# Substitutions in a nanobody against a SapC family protein

The target is a SapC family protein from Colwelliaceae.

Target sequence: MNIIPLSKHEHREYKVTSNTSFMHKRQFCEVNFSELRHAASNFPIFFIKDEATGQFCSVALFGLSADQNLFSHQDRWRAHYLPNASSEFPLYLLETADNSGKLSVFIDVDSQFVSTEEGQSLFELEGMNSEYLEQTLAQLRHNFEDEVATKEFLLVLLEKNLIKPWQVTLHFKDEKTHNIKGLYTIDELAFEQLSNNDIVELHQKDYLVAISAIIIAKEQMLSLVEIYNEQEDNAIIKINTCYK

Starting nanobody, numbered sequentially along the chain: QVQLVESGGGSVQAGGSLRLSCAASGKTFSIFYVGWFRQAPGKEREGVAALMTYPGTTYYADSVKGRFTVSLDNAKNTVYLQMNSLKPEDTALYYCAAKDGGFRGLLSQLTMDYWGQGTQVTVSA

Predicted structure:
């Protein structure tokens, strides 16, 4: 674990590989504001609360239990949309520790995907950025801007009391149950009762489509259960939702 | 094939101290979060403390703030939990957990990629 600023002098000969294999076992994947329409067409969308800060993040749900991803089969992705967070790079756009607010590119020099032998070169021989590095930097900047937009969206939802807890209980053929806890969703009653001024504000910020996509995406839980039941003898026979 | 191994648990009298260690081994992408969680008998598992490996920011549950300190030794790939002024209420099975790559924005047990086996801490009155 050694994330340090990228330096053309110290990392001149470094090469990197990218990897999507992490998502194949993950139950959740972060989705940002710009992705919500596409993600909602494939996955249930929920919020997860930071246990330390109380801030929220929006996620696609891929599985019904820890370490389950129902959209991954034999290392192949089975949905038509692949979330942006699924593309992992050992390069990161982070604020510097000096509190200047300045962004710099960082590398994890201990990553298994960083070496001097395999992958894409970060620098040309004279220390200029490679084409690969320039393309990666552009992607990192786009993702950062989308993360900022997501935080702004979620803060507005929180300020308007549009987020509430959500829990589901899965009932299996063998009469056992499993609870999916710790999720949050749009409070649809609160959304329906918003004032005219709130509705205009949400419209002007382009948030109404995003809210509606999240609401509708809850129905994708049925798709997850269907995929699960295709693979498992102990089928899920009933789903109950609960707000606590 | 990533392994997290906790150590340093045991029994101690109230007011005592223990130091837990969490050593990481195996192939990783990039570890951004290491968190400590605990589960007391009959209770749900709860977050205790966490460390963002960059820039080094730490987080603590209110119940342990001022008594527990989390730290990182990069050279050893080891995270420590120093537990001081221990109380009987701190008796639990303590787990370390880590996020590897991608989903870096939140401390949540829902999003942790790797979990240790746990180490028992028992605090007698």
């Amino acid at each position: 674990m050694n994330i340090i600023p990228l330096s053309k002098h110290e990392h001149r000969e470094y090469k990197v590989t990218s990897n999507t294999s992490f998502m194949h076992k993950r139950q959740f994947c972060e989705v940002n504001f710009s992705e919500l329409r596409h993600a909602a067409s494939n996955f249930p969308i929920f919020f997860i609360k930071d246990e330390a800060t109380g801030q929220f993040c929006s996620v696609a749900l891929f599985g019904l239990s820890a370490d389950q991803n129902l959209f991954s089969h034999q290392d192949r992705w089975r949905a038509h949309y692949l979330p942006n967070a699924s593309s992992e790079f050992p390069l990161y756009l982070l604020e510097t520790a000096d509190n200047s607010g300045k962004l710099s590119v960082f590398i994890d020099v201990d990553s298994q995907f960083v070496s001097t032998e395999e992958g894409q070169s970060l620098f040309e021989l004279e220390g200029m950025n490679s084409e690969y590095l320039e393309q990666t930097l552009a992607q990192l900047r786009h993702n950062f801007e989308d993360e900022v937009a997501t935080k702004e969206f979620l803060l507005v939802l929180l300020e308007k009391n549009l987020i509430k807890p959500w829990q589901v209980t899965l009932h299996f053929k063998d009469e056992k149950t499993h609870n999916i806890k710790g999720l949050y969703t749009i409070d649809e009653l609160a959304f329906e009762q918003l004032s005219n001024n709130d509705i205009v504000e949400l419209h002007q910020k382009d948030y109404l489509v995003a809210i509606s996509a999240i609401i509708i995406a809850k129905e994708q839980m049925l798709s997850l259960v269907e995929i699960y039941n295709e693979q498992e003898d102990n089928a899920i026979i009933k789903i109950n939702t609960c707000y606590k | 094939q990533v392994q997290l191994v906790e150590s340093g648990g045991g029994s101690v009298q109230a007011g005592g101290s223990l130091r837990l260690s969490c050593a990481a081994s195996g192939k990783t992408f990039s570890i951004f979060y290491v968190g400590w969680f605990r589960q007391a008998p009959g209770k749900e598992r709860e977050g205790v403390a966490a460390l963002m490996t960059y820039p080094g920011t730490t987080y603590y549950a209110d119940s342990v703030k001022g008594r527990f300190t989390v730290s990182l030794d990069n050279a050893k790939n080891t995270v420590y939990l120093q537990m001081n002024s221990l109380k009987p209420e701190d008796t639990a099975l303590y787990y370390c957990a880590a996020k590897d790559g991608g989903f870096r924005g939140l401390l949540s047990q829902l999003t942790m990629d790797y979990w240790g086996q746990g180490t028992q801490v028992t605090v007698s009155a």

All structures and binding effects described here are computed, not measured.

## Mutant 1

Do methionine in place of the nanobody's Tyr54 and isoleucine in place of its Arg104 raise binding?

Prediction: They don't; they lower it sharply. Tyr54, in CDR2, lies against target Leu94 and Phe106 and hydrogen-bonds to the backbone of Glu95 and Ala97. Methionine reaches target Ile3 and Phe106 but has no hydroxyl and loses those bonds. In CDR3, isoleucine gives up arginine's contact with target Tyr92. The parent sequence, meaning the best design so far, changes only when a mutant beats it.

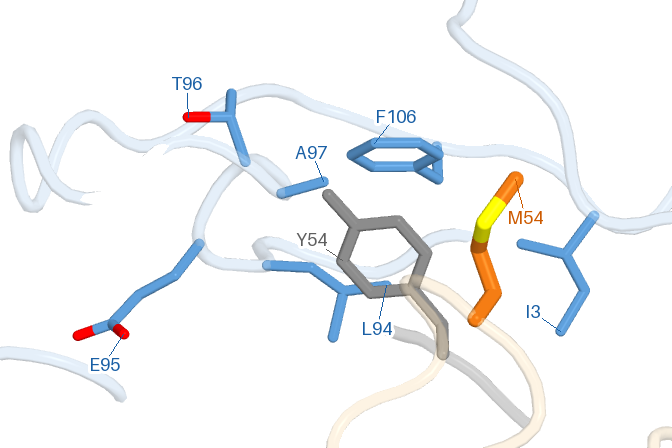
Methionine in place of Tyr54 near target Leu94 and Phe106, with the old side chain gray, the new orange and target residues blue. Only one of the repeated predictions is pictured each time, with dashes for its possible hydrogen bonds; some don't hold up in repeat predictions, and the text doesn't count them.

## Mutant 2

How do serine in place of Phe29 and tyrosine in place of Gly102 change affinity?

Prediction: They probably lower it. Phe29, in CDR1, nestles among target Phe22, Phe89, Pro90 and Phe113, whereas serine only hydrogen-bonds to Glu88. Position 102, in CDR3, trades a backbone bond to target Glu88 for contact with Glu30. The lost aromatic packing may go uncompensated here.

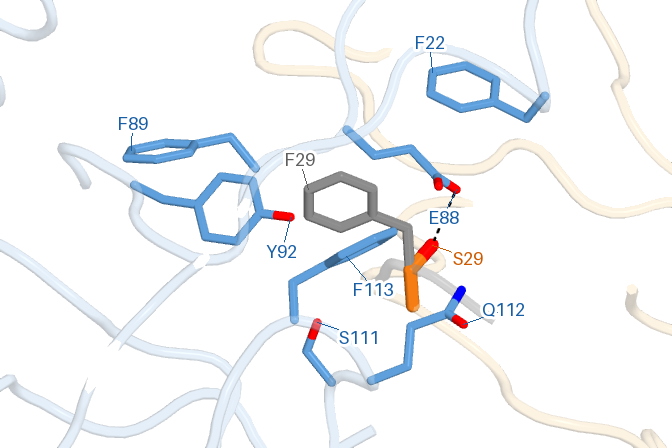
Serine in place of Phe29, near target Phe22, Glu88 and Phe89.

## Mutant 3

True or false: relative to the parent sequence, asparagine in place of both Pro55 and Ser108, with tyrosine in place of Gly102, would favor binding?

Prediction: True. Tyr102 now rests against target Tyr92. Asn108 meets target Ile48 and hydrogen-bonds to the Lys49 backbone, which serine only grazed. Asn55, like proline, hardly reaches target Ala97. The added CDR3 contacts plausibly help, and all three substitutions enter the parent sequence.

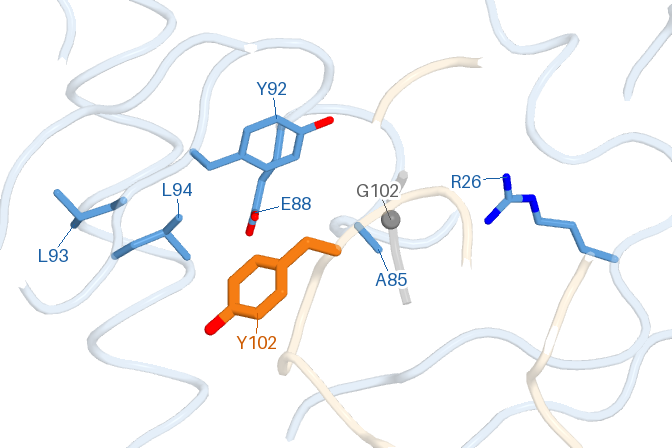
Tyrosine in place of Gly102, near target Glu88 and Tyr92.

## Mutant 4

Do methionine in place of Phe103, proline in place of Leu107 and aspartate in place of Leu110 raise binding?

Prediction: They don't; they lower it greatly, and no reliable complex emerges. In the parent sequence, Phe103 touches target Glu30, Leu107 pairs backbones with Glu51, and Leu110 covers Phe28. Proline lacks a backbone NH and aspartate suits an aromatic surface poorly, so either could contribute.

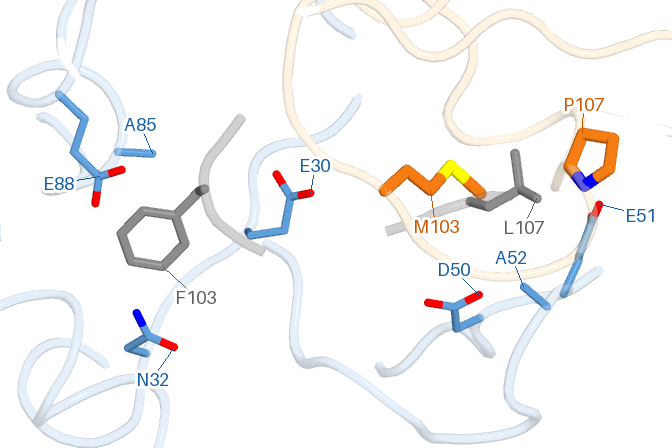
Methionine in place of Phe103 and proline in place of Leu107, overlaid on the parent's pose near target Glu30 and Glu51.

## Mutant 5

How do threonine in place of Gly101, glutamate in place of Gln109 and serine in place of Asp113 change affinity?

Prediction: They probably lower it. Thr101 gains contact with target Tyr92, but position 109 loses its backbone bond to target Glu51, and serine cannot keep aspartate's salt bridge to target Arg26. These polar losses may outweigh the new packing.

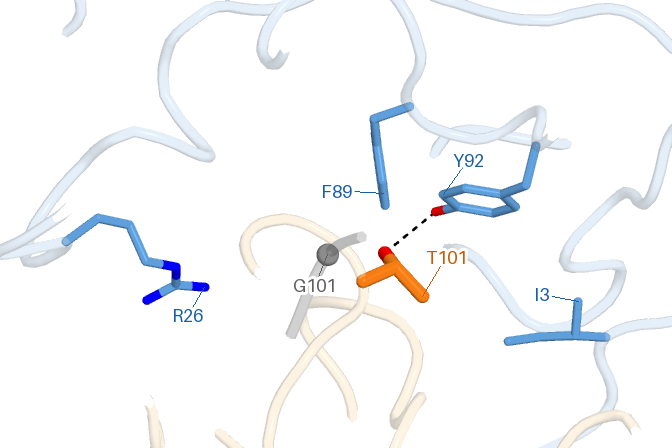
Threonine in place of Gly101, near target Arg26 and Tyr92.

## Mutant 6

True or false: valine in place of Phe32 and aspartate in place of Lys99 would favor binding?

Prediction: False; they would strongly disfavor it. Phe32, in CDR1, spans target Ile3, Tyr92 and Leu94, while the smaller valine reaches only Ile3, probably leaving this hydrophobic patch underfilled. Position 99 has no consistent target contact either way, though its charge reversal could act indirectly.

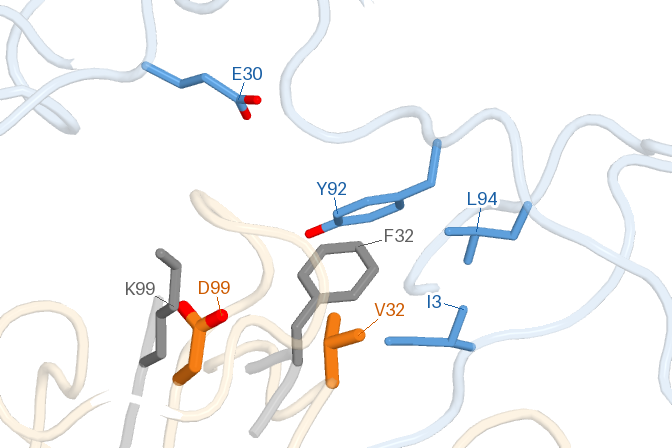
Valine in place of Phe32 and aspartate in place of Lys99, with target Ile3, Tyr92 and Leu94.

## Mutant 7

Do tryptophan in place of Ser30 and glutamate in place of both Ile31 and Asp113 raise binding?

Prediction: They don't; it falls steeply and the nanobody shifts. Ser30's hydrogen bonds to target Tyr92 and Asp108 vanish, as does Ile31's packing on target Met1. Glu113 retains the salt bridge to target Arg26, so the bulk and charge added to CDR1 are likelier causes.

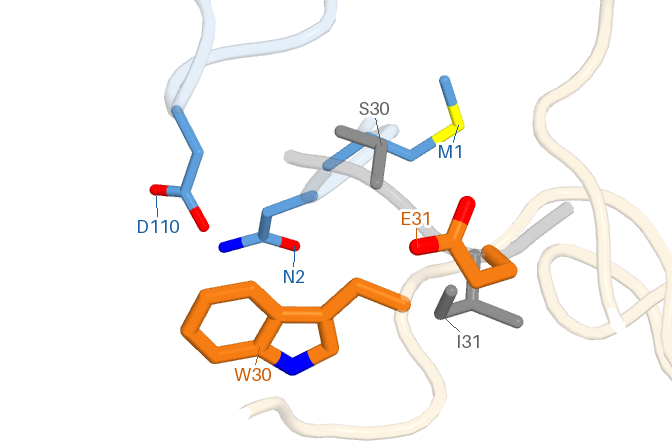
Tryptophan in place of Ser30 and glutamate in place of Ile31 near target Met1 and Asn2, with the old binder overlaid on the new pose.

## Mutant 8

How do serine in place of Phe29, tyrosine in place of Phe103, and valine in place of both Gly105 and Leu106 change affinity?

Prediction: They probably raise it. Ser29 leaves the aromatic cluster and hydrogen-bonds to target Asn2 and Asp110. Tyr103 adds bonds to target Arg26 and the Phe28 backbone. Val105 takes over Leu106's packing on target Ile48, Asp50 and Cys57, while the backbones of Val105 and Val106 bond to target Glu30 and Asp50, respectively.

All four join the parent sequence. Ser29 also appears in the weaker mutant 2, so its effect may depend on its companions.

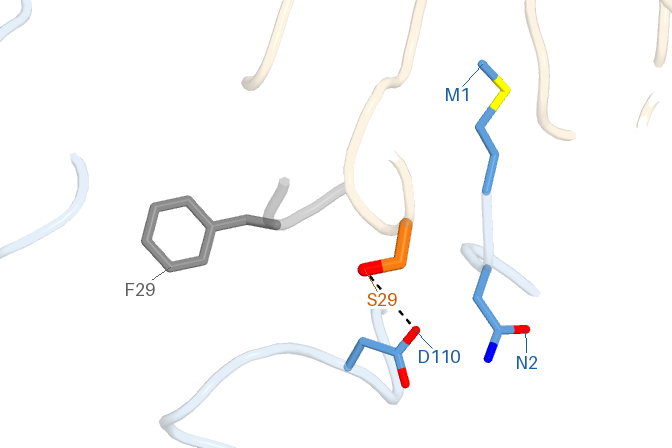
Serine in place of Phe29 near target Asn2 and Asp110, with the old binder overlaid on the new pose.

## Mutant 9

True or false: leucine in place of Thr28, serine in place of Tyr102, histidine in place of Val105 and lysine in place of Leu107 would favor binding?

Prediction: False; they would heavily disfavor it. Ser102 loses tyrosine's hold on target Tyr92 and Leu94. His105 merely brushes target Asp50, giving up valine's packing and backbone bond. Lys107 keeps its backbone bonds and position 28 stays peripheral, which points toward positions 102 and 105.

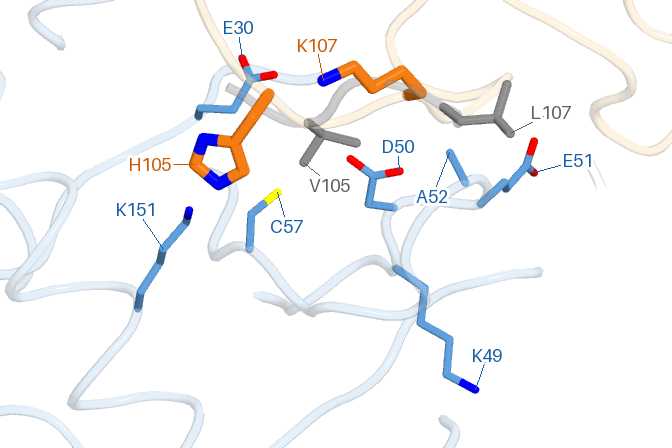
Lysine in place of Leu107 and histidine in place of Val105, near target Asp50, Glu51 and Cys57.

## Mutant 10

Do alanine in place of Tyr33 and arginine in place of Thr57 raise binding?

Prediction: They do. Neither original residue holds a lasting target contact, nor does Ala33. Arg57, however, extends from CDR2 to form a salt bridge with target Glu95 and a hydrogen bond with Asn99. That is the likelier source of the gain, though it is not tested alone. Both substitutions are carried forward.

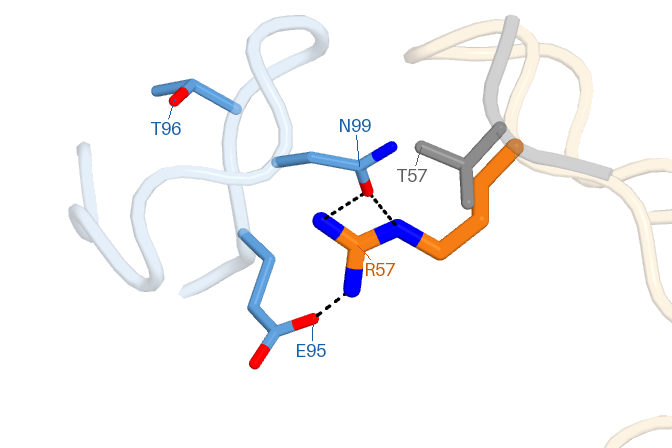
Arginine in place of Thr57, near target Glu95 and Asn99.

## Mutant 11

How do valine in place of Thr53, phenylalanine in place of Tyr54 and glutamate in place of Val105 change affinity?

Prediction: They probably lower it greatly, with no dependable pose to inspect. In the parent sequence, Thr53 touches target Met1 and Tyr54 covers Ile3, Leu94 and Phe106. Both replacements remove a hydroxyl. Glutamate may be more disruptive, bringing negative charge beside target Glu30 and Asp50.

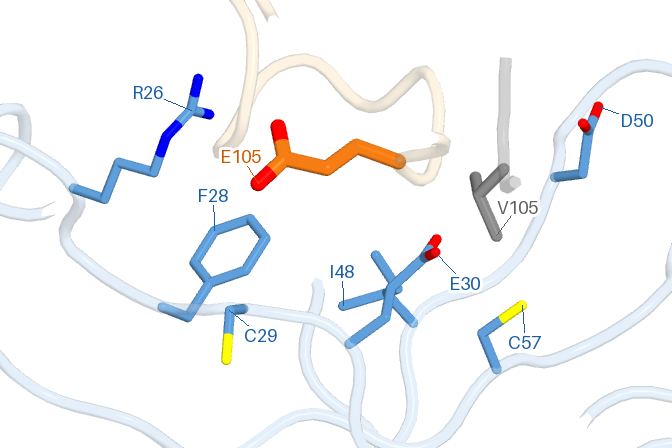
Glutamate in place of Val105, overlaid on the parent's pose near target Glu30, Ile48 and Asp50.

## Mutant 12

True or false: isoleucine in place of Asn55, phenylalanine in place of Arg104, arginine in place of Leu107 and aspartate in place of Leu110 would favor binding?

Prediction: False; they would severely disfavor it, and the pose becomes uncertain. The new side chains cannot reproduce Asn55's hydrogen bond to the target Glu95 backbone or Arg104's salt bridge to target Glu147. Two leucines that contact the target also become charged. Mutant 4 shares Asp110, making that substitution a suspect.

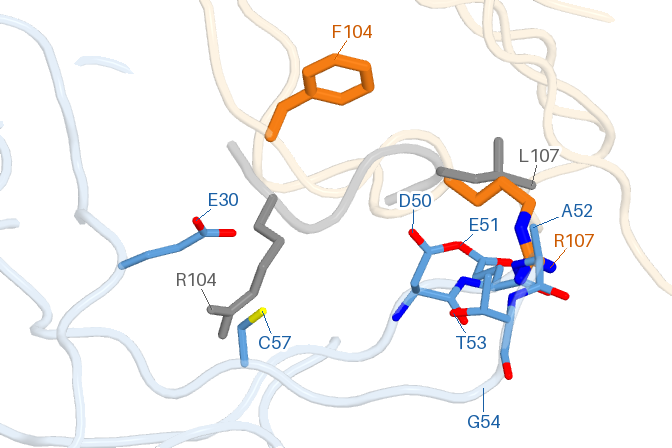
Phenylalanine in place of Arg104 and arginine in place of Leu107, overlaid on the parent's pose near target Glu30 and Glu51.

## Mutant 13

Do arginine in place of Asn55, glycine in place of Asp100 and phenylalanine in place of Leu110 raise binding?

Prediction: They don't; they lower it. Arg55 forms a salt bridge with target Glu95, position 100 remains marginal, and Phe110 extends leucine's contacts to target Lys181 and Leu183. These gains do not explain the decline, which may reflect hydrogen bonds lost by the nanobody's Ser29, Ser30 and Arg57.

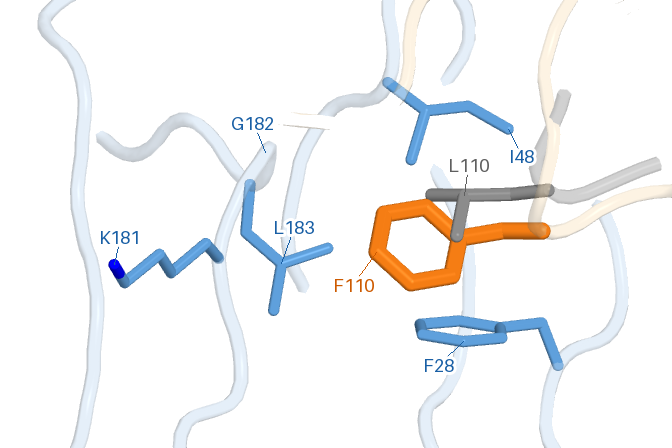
Phenylalanine in place of Leu110, near target Phe28, Lys181 and Leu183.

## Mutant 14

How do tryptophan in place of Tyr103, glutamate in place of Asn108 and glutamine in place of Leu110 change affinity?

Prediction: They probably lower it by a wide margin. Trp103 spreads onto target Ile48, Cys57 and Val59 but loses the hydrogen bond to Arg26. Glu108 drops the bond to the target Lys49 backbone, and Gln110 sets a polar group against target Phe28. Broader contact apparently cannot compensate.

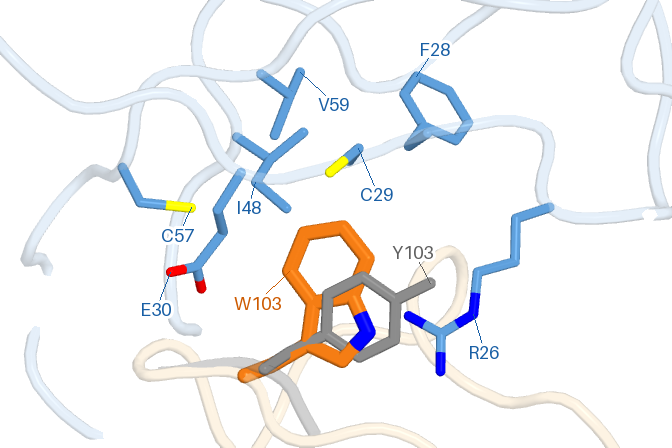
Tryptophan in place of Tyr103, near target Arg26, Phe28 and Val59.

## Mutant 15

True or false: asparagine in place of Leu107 and methionine in place of Gln109 would favor binding?

Prediction: False; they would markedly disfavor it, leaving no trustworthy complex. Leu107 lies against target Glu51 and Ala52, whereas Gln109 only skims Glu51. Losing the leucine seems the likelier cause, perhaps because it also supports the loop's shape.

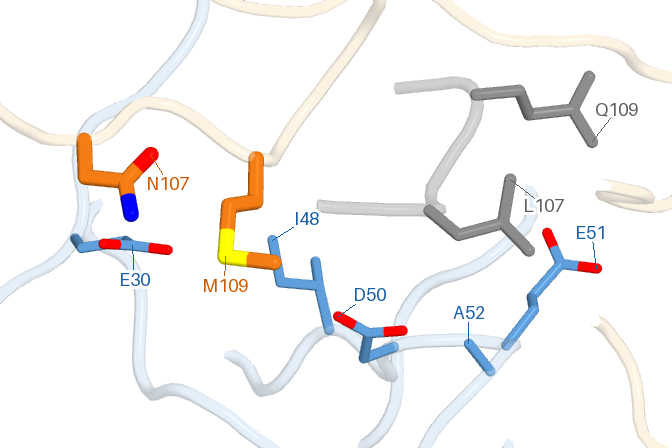
Asparagine in place of Leu107 and methionine in place of Gln109, overlaid on the parent's pose near target Glu51 and Ala52.

## Mutant 16

Do tyrosine in place of Thr53, serine in place of Arg104 and isoleucine in place of Leu110 raise binding?

Prediction: They don't; binding is about flat. Tyr53 still touches target Met1, and Ile110 keeps a hydrophobic side chain on target Phe28. Ser104 loses the salt bridge to target Glu147 but adds a hydrogen bond to Glu30, suggesting that the bridge is replaceable. The parent sequence stays.

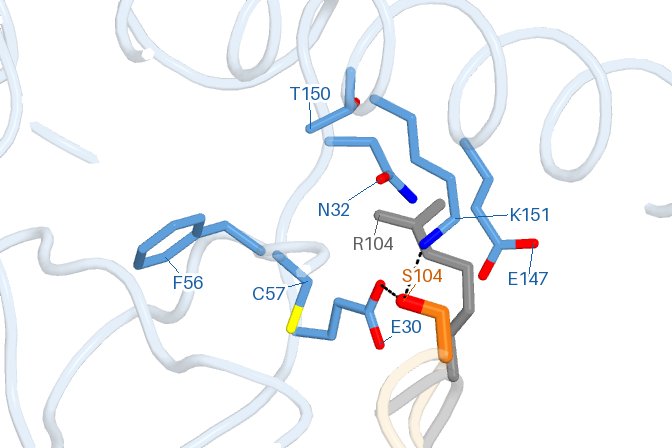
Serine in place of Arg104, near target Glu30 and Glu147.

## Mutant 17

How do arginine in place of Ser29 and tryptophan in place of Tyr102 change affinity?

Prediction: They probably leave it about unchanged. Arg29 loses serine's bonds to target Asn2 and Asp110 and approaches the like-charged Arg26. Trp102 keeps target Leu94 but not Tyr92. A restored salt bridge between the nanobody's Asp113 and target Arg26 may offset these losses. Neither substitution is kept.

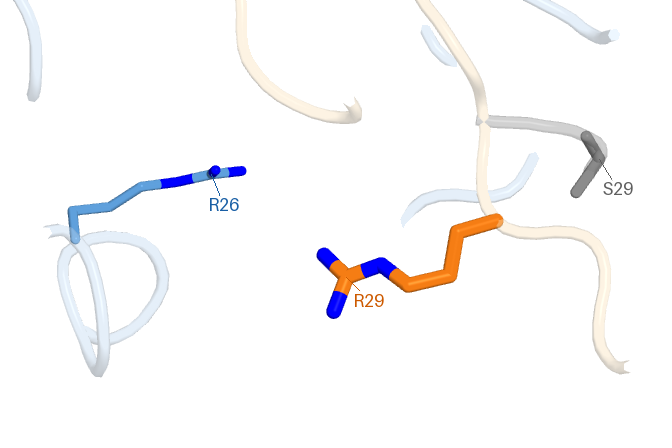
Arginine in place of Ser29 near target Arg26, with the old binder overlaid on the new pose.

## What this target wants

The best design is mutant 10, which includes the substitutions of mutants 3 and 8. It has a confidently modelled interface and is predicted to bind far better than the starting nanobody.

Final sequence: QVQLVESGGGSVQAGGSLRLSCAASGKTSSIFAVGWFRQAPGKEREGVAALMTYNGRTYYADSVKGRFTVSLDNAKNTVYLQMNSLKPEDTALYYCAAKDGYYRVVLNQLTMDYWGQGTQVTVSA

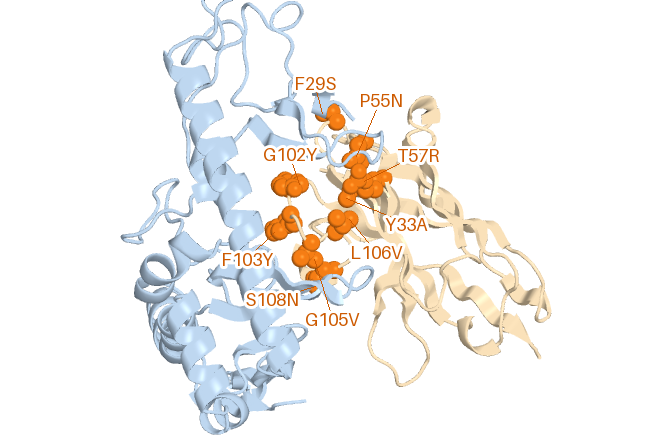
The final complex, target pale blue and nanobody pale orange, with side chains that differ from the start as orange spheres.

The predictions favor aromatic side chains at nanobody positions 32, 54 and 102, covering the target's Ile3, Tyr92, Leu94 and Phe106. Nearby, they favor a small polar residue at 30 for target Asp108 and arginine at 57 for target Glu95.

In CDR3, they favor tyrosine at 103 for target Arg26, and backbone hydrogen bonds from positions 104 to 107 to target Glu30, Asp50 and Glu51. Alongside these sit compact valine at 105, leucine at 107, asparagine at 108, and leucine or isoleucine at 110 against target Phe28.

The predictions disfavor shrinking those aromatics, putting bulk at 30, and placing polar or charged side chains at 105, 107 or 110. Every mutant combines substitutions, so these single-position preferences remain inferences.